# Reshaping a minibinder against a LysM protein

The binder covers a mostly helical surface of a LysM peptidoglycan-binding domain-containing protein from Oceanithermus sp. Leucines and a tryptophan lie there among polar and charged side chains, facing the first two helices of the 71-residue, three-helix binder.

Target sequence: MKTFALGVLLVLGGALAGSYRVQPGDTLWRIAVSHDVDLTVLLLLNPEAAGGLKAGTELRLPERHRVAKGETLWRIARRYGTDVATLKRLNGLQSDALAVGQELWVPPAPAASASLCRPLRRFR

Starting binder: MTLAQMIVKQYVGAFKEMVPDAKDPEKLARDLIKKLRSVLIKQGFSPNSKEYQQADSDFKKALKKLVRAAQ

Predicted complex (target, then binder):
């Protein structure tokens, strides 16, 4: 009860985890500033917004991922349901090299990825 | 619309939002032009490419017009 409700409540701050519902009068710039995300990354994740934002549509918000020891772009790409080329474009990377602790912009994790942890199904 | 054109459009929009509060709109424009150039390079556009040069030109024209309108 409280566990699933807390998870839902944590993502109800105006949007579900990884998305934002456009409000009347929003611009991509204001959304980027208010969510502390890069404007270009936000555009790249939501190319349809280039033609204009419509209130009520859902935007995919980029997330930050801190590179762990031994992680590769390929593994990170799989985790977030994307590919290496996309990660390199979002972050302006010229090579596959990563430093531990480096922060990357990533697309929001797919819902299936969020439910892959078996202990969470039975763990409370 | 090309990727470069989409980027220019969004940064023109950002400038429109910033200009009313800017103490020095010309400096803001210069800073944003530098930002656009960095973004284009990150997206793989060479400074020698037609797309880069067109985007840079279009952005400068749009910002110049907006600065003049703010004065």
């Amino acid at each position: 009860m409280k566990t699933f409700a807390l998870g839902v409540l944590l993502v109800l701050g105006g949007a579900l985890a990884g998305s934002y519902r456009v409000q009347p009068g929003d611009t991509l710039w204001r959304i980027a500033v208010s969510h502390d995300v890069d404007l270009t990354v936000l555009l790249l994740l939501n190319p349809e917004a280039a033609g204009g934002l419509k209130a009520g549509t859902e935007l995919r918000l980029p997330e930050r991922h801190r590179v762990a020891k031994g992680e590769t772009l390929w593994r990170i790409a799989r985790r977030y349901g994307t590919d290496v080329a996309t990660l390199k474009r979002l972050n302006g990377l010229q090579s596959d090299a990563l430093a531990v602790g480096q922060e990357l912009w990533v697309p929001p994790a797919p819902a299936a990825s969020a439910s892959l942890c078996r202990p969470l199904r039975r763990f409370r | 619309m090309t990727l470069a054109q989409m980027i220019v459009k969004q940064y023109v929009g950002a400038f429109k939002e910033m200009v009313p509060d800017a103490k020095d709109p010309e400096k803001l424009a210069r800073d944003l032009i530098k930002k656009l150039r960095s973004v284009l390079i990150k997206q793989g556009f060479s400074p020698n490419s037609k797309e880069y040069q067109q985007a840079d030109s279009d952005f400068k024209k749009a910002l110049k017009k907006l600065v003049r309108a703010a004065q």

All structures and outcomes here are computed, by comparing modelled interfaces, and none is measured. Each round changes the current lead, initially the starting binder, and is judged against it.

## Round 1: M6E/Y11F/D56E

Binder M6 touches target A50, while Y11 rests against target L39 and hydrogen-bonds to T40. D56, in helix 3, has no steady target contact.

Predicted affinity falls sharply, and the changes are dropped. The variant has no reliable placement on the target. Losing the tyrosine hydroxyl or putting charge beside A50 could be responsible.

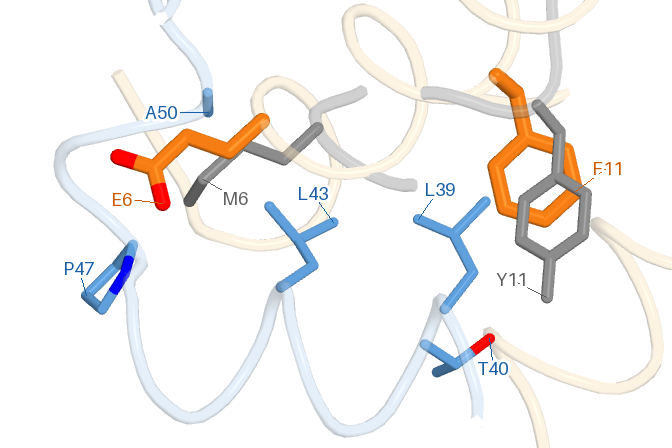
M6E and Y11F near target L39, T40 and A50, with old side chains gray, new ones orange and target residues blue. Here and below, any dashes link polar atoms that lie close in one sampled model; the description keeps to bonds found in a majority of the models.

## Round 2: Q10W/E17R/V39S

Binder Q10 lies against target L28, L39 and L43. E17 hydrogen-bonds to target T27, touches W29 and forms a salt bridge with R30. V39 meets target T40.

The combination is predicted to be very damaging and is discarded. No dependable complex emerges. Tryptophan may crowd the leucines, and arginine may repel target R30.

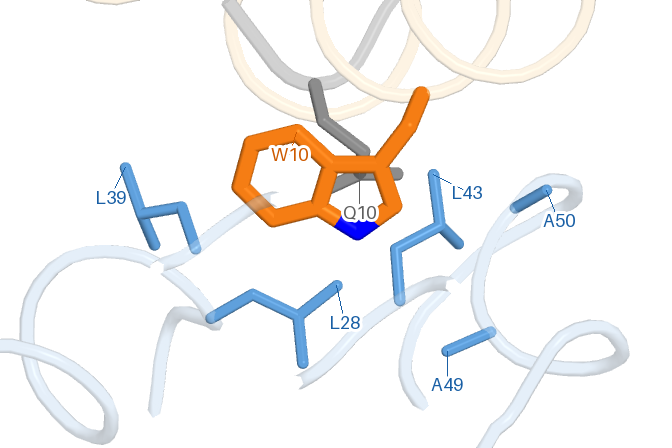
Q10W with target L28, L39 and L43.

## Round 3: A14L

Binder A14, in helix 1, holds its methyl group against target W29.

The variant is predicted to bind much more weakly, so alanine stays. Leucine reaches target L39 as well as W29, but binder M18 loses touch with W29. The extra bulk probably disturbs the helix's close fit.

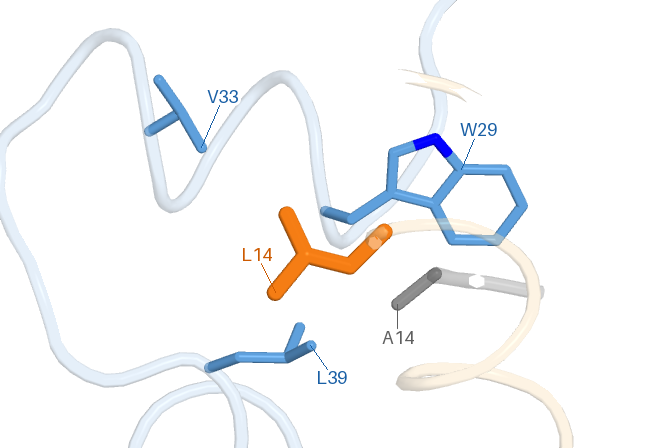
A14L with target W29, V33 and L39.

## Round 4: K65E

Binder K65 sits in helix 3 and makes no lasting contact with the target.

The change is predicted to be tolerated, with no real gain, and the current lead stands. Glutamate also stays clear of the target, which likely explains why reversing the charge matters so little.

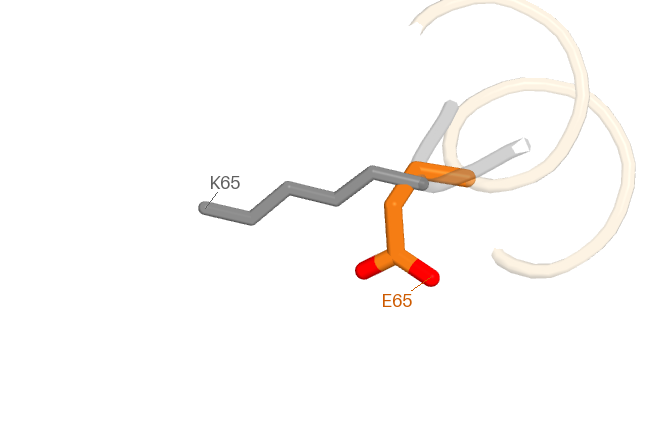
K65E, with no target residue close enough to draw.

## Round 5: I7L/M18Q/S57A

In helix 1, binder I7 only grazes target L43, and M18 touches target W29. S57, in helix 3, has no steady target partner.

Predicted affinity rises, and this variant becomes the current lead. L7 settles against target T40 and L43, Q18 keeps the W29 contact, and A57 stays off the interface. Leucine's shape may fit better and alanine may steady its helix, but no single change can take the credit.

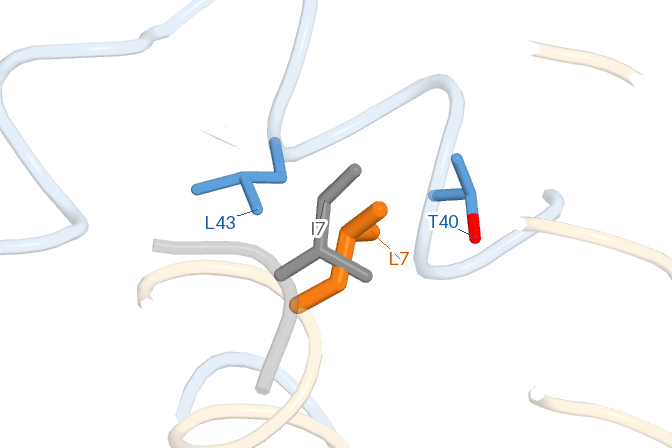
I7L with target T40 and L43.

## Round 6: Q18F

Binder Q18 lies against target W29.

Phenylalanine is predicted to diminish binding greatly and is not kept. It still meets W29 and also touches target K2, near the N-terminus. The rigid ring may fit poorly, though the contacts alone do not explain the loss.

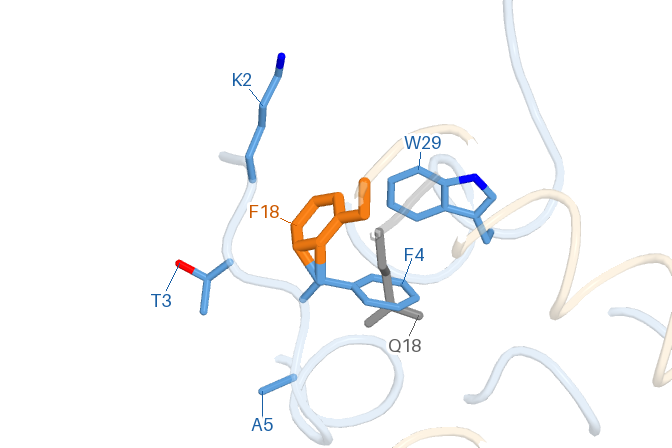
Q18F with target W29 and K2 through A5.

## Round 7: L7P

Binder L7 fits against target T40 and L43.

Predicted affinity falls steeply, so leucine remains. The model cannot place this variant with confidence. Proline lacks the backbone NH that a helix uses for hydrogen bonding, and it probably distorts helix 1.

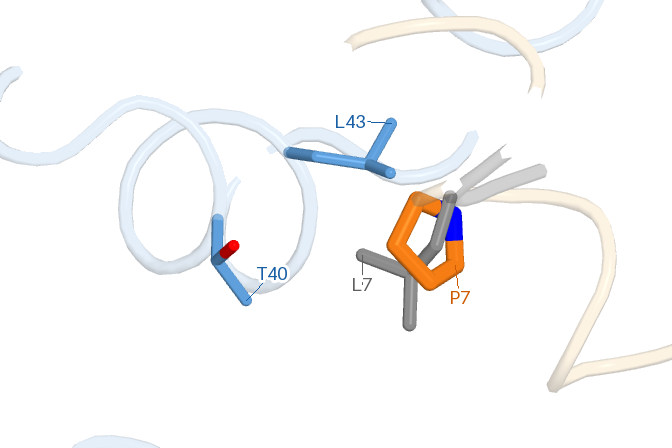
L7P, laid onto the earlier design's pose, with target T40 and L43.

## Round 8: L7K/A14T/E17D

Binder L7 contacts target T40 and L43, and A14 contacts W29. E17 engages target T27, W29 and R30.

Together these changes are predicted to be severely damaging, and none is retained. The binding position becomes uncertain. Lysine brings charge to a nonpolar contact, threonine adds bulk, and aspartate shortens the reach to target R30; any could contribute.

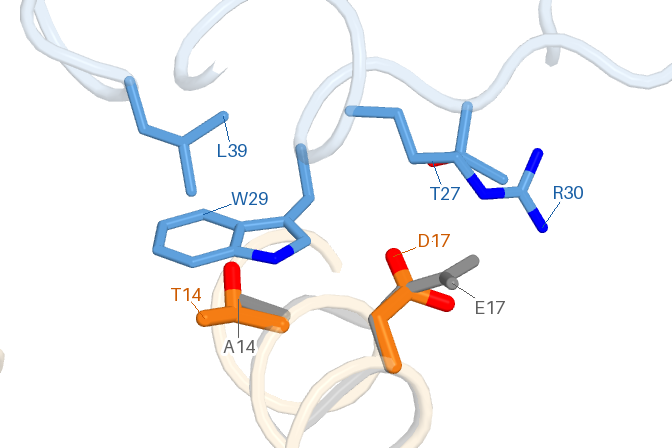
E17D and A14T, laid onto the earlier design's pose, with target T27, W29, R30 and L39.

## Round 9: Q10M

In the current lead, binder Q10 touches target L28 and L43.

The variant is predicted to bind more weakly and is set aside. Methionine adds target L39, and binder M1 meets target A50, but binder K9 loses its hydrogen bond to the A50 backbone. The long side chain may shift the start of helix 1.

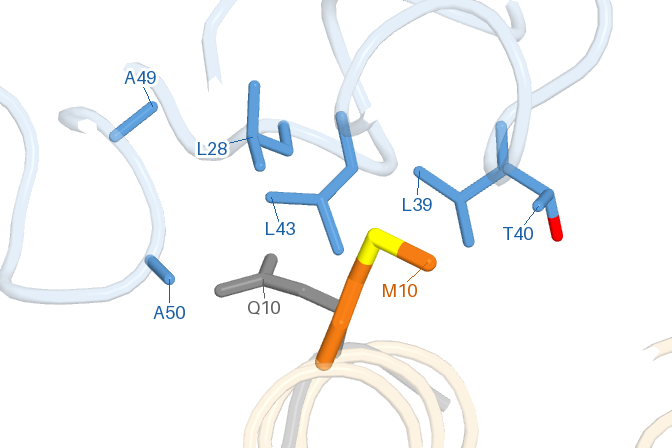
Q10M with target L28, L39, L43 and A50.

## Round 10: Q18L

The polar side chain of binder Q18 borders the ring of target W29.

Leucine is predicted to diminish binding, so glutamine stays. The W29 contact persists, and binder Q43 gains one with target L44. These contacts give no clear reason for the decline.

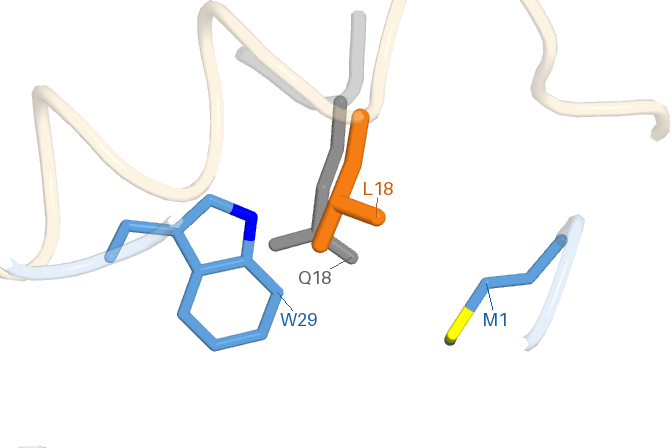
Q18L with target M1 and W29.

## Round 11: Q18R

Binder Q18 offers target W29 an uncharged amide.

Predicted affinity falls, leaving the current lead in place. Arginine still touches W29, so the cause is unclear. Since phenylalanine and leucine also fare worse, the position may suit a neutral, polar side chain.

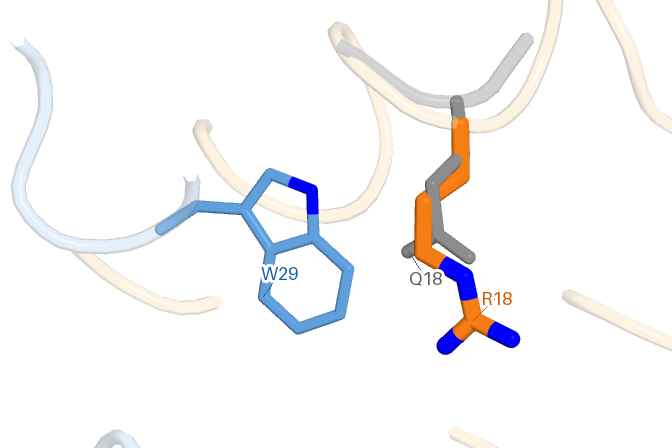
Q18R with target W29.

## Round 12: Q10L/E17R/V39I

Binder Q10 meets target L28 and L43, E17 pairs with target R30 beside T27 and W29, and V39 touches target T40.

The trio is predicted to diminish binding drastically and is rejected. No trustworthy arrangement is found. As in round 2, arginine replaces the salt-bridging glutamate, making it a plausible but unisolated cause.

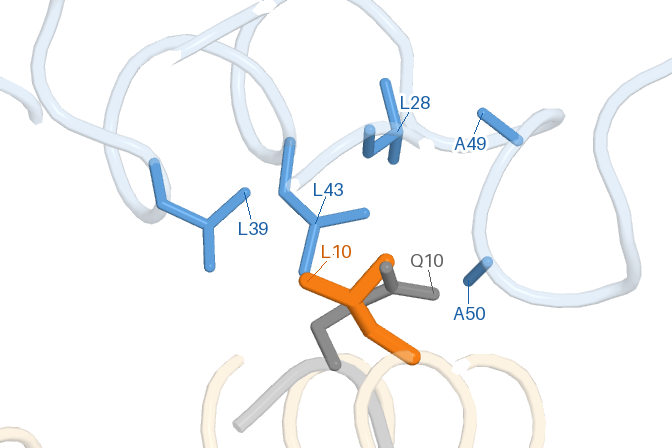
Q10L with target L28, L39 and L43.

## Round 13: K16R/Q18M/V39E

Binder K16 has no regular target contact, Q18 touches target W29, and V39, in helix 2, rests against target T40.

This variant is predicted to bind far more weakly and goes no further. R16 stays off the target and M18 keeps W29. E39 hydrogen-bonds to target T40 but approaches the negative D38. Binder K42 gains target N91, while binder E17 lies less closely against target R30. Repulsion from D38 is a likely contributor.

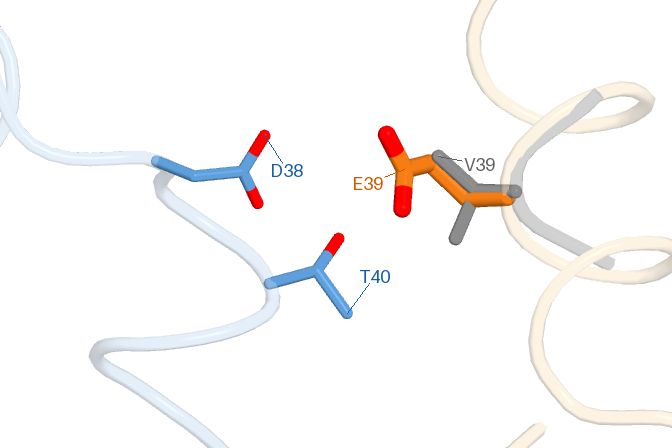
V39E with target D38 and T40.

## Round 14: E17S

Binder E17 hydrogen-bonds to target T27, lies along W29 and R30, and forms the R30 salt bridge.

This single change is predicted to be highly damaging, so glutamate is retained. Serine touches only W29. Short and uncharged, it gives up both polar interactions, which probably accounts for the loss.

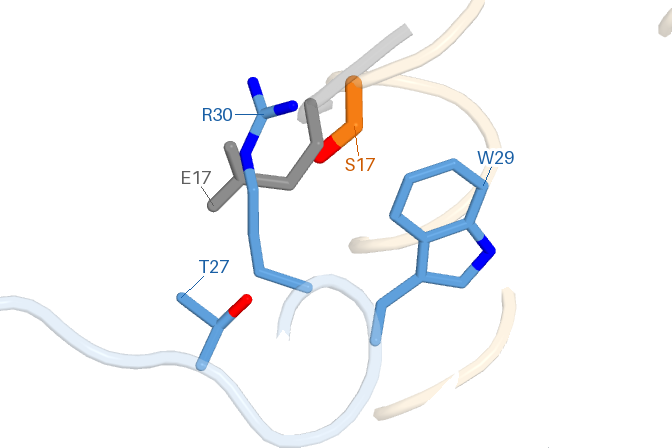
E17S with target T27, W29 and R30.

## Round 15: Q10V

Binder Q10 places a polar side chain against target L28 and L43.

Valine is predicted to boost binding, and the variant becomes the current lead. V10 contacts target L28, L39, L43 and A50. Because methionine is also nonpolar yet fares worse, the benefit probably depends on valine's compact, branched shape.

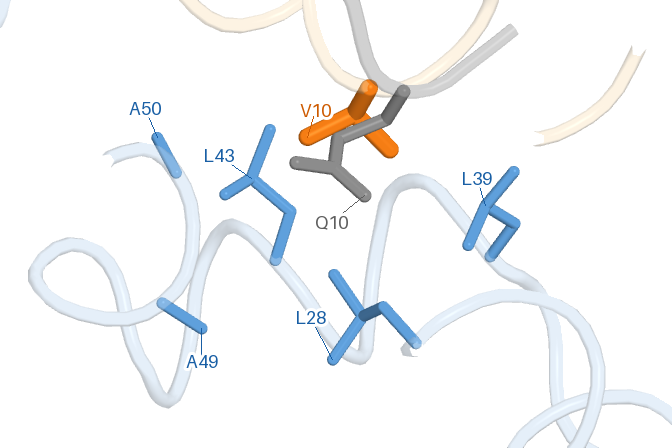
Q10V with target L28, L39, L43 and A50.

## Round 16: A14Y/Q18Y/Q43E

Binder A14 and Q18 both touch target W29, while Q43 hydrogen-bonds to the backbone of target R89.

Predicted affinity falls a long way, and the current lead is unchanged. The modelled complex is too uncertain to read. The tyrosines may crowd W29, and glutamate lacks glutamine's side-chain hydrogen-bond donor.

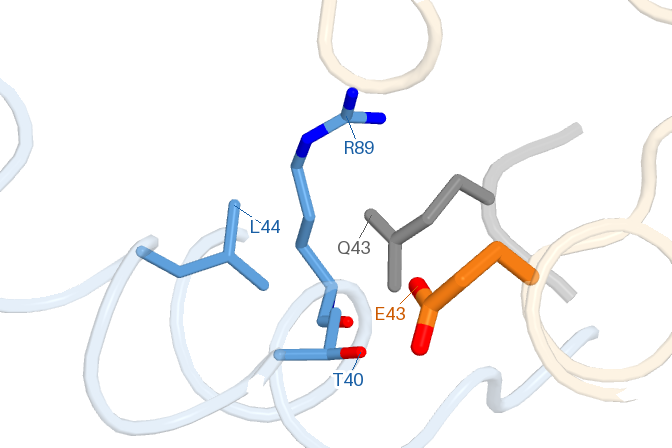
Q43E with target T40, L44 and R89.

## Round 17: A14M

Binder A14 presents a minimal side chain to target W29.

Methionine is predicted to weaken binding greatly and is not adopted. Like leucine, it reaches target L39 as well as W29. Even a flexible side chain appears too large for this space.

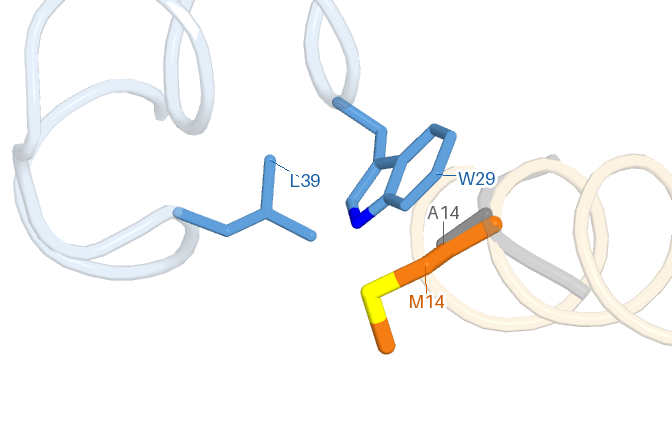
A14M with target W29 and L39.

## What this target wants from a binder

The best design comes from round 15 and carries I7L/Q10V/M18Q/S57A. It is predicted to bind more tightly than the start, with a confidently modelled interface.

Final binder: MTLAQMLVKVYVGAFKEQVPDAKDPEKLARDLIKKLRSVLIKQGFSPNSKEYQQADADFKKALKKLVRAAQ

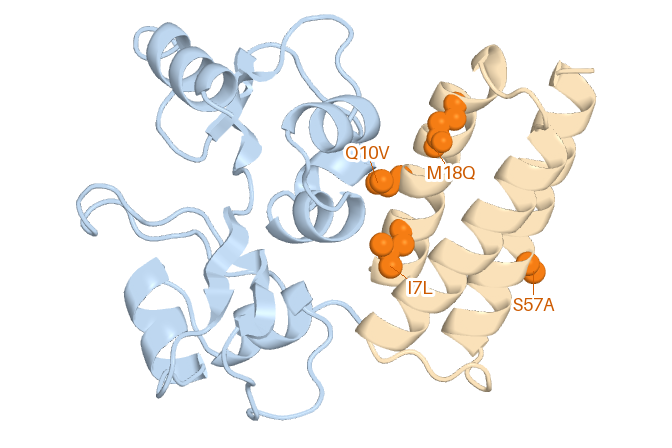
The final complex, with the target pale blue, the binder pale orange and side chains that differ from the start as orange spheres.

Helix 1 carries most of the interface. The predictions favor compact, nonpolar valine at binder position 10 among the target's leucines, with leucine at 7 against target L43, though that leucine arrives only in a combination. Around target W29, they favor small alanine at binder position 14, neutral glutamine at 18, and glutamate at 17, which reaches target R30.

Binder Y11 and V39 meet target T40, Q43 hydrogen-bonds to the target R89 backbone, and the binder's N-terminal residues cover target L44 and A50. These contacts persist, but none is tested alone.

The predictions argue against bulk at binder position 14, proline at 7, a long nonpolar chain at 10, losing the acid at 17, and large nonpolar or positive side chains at 18. More tentatively, they disfavor negative charge near target D38. Extra contacts help only when the side chain also appears to fit.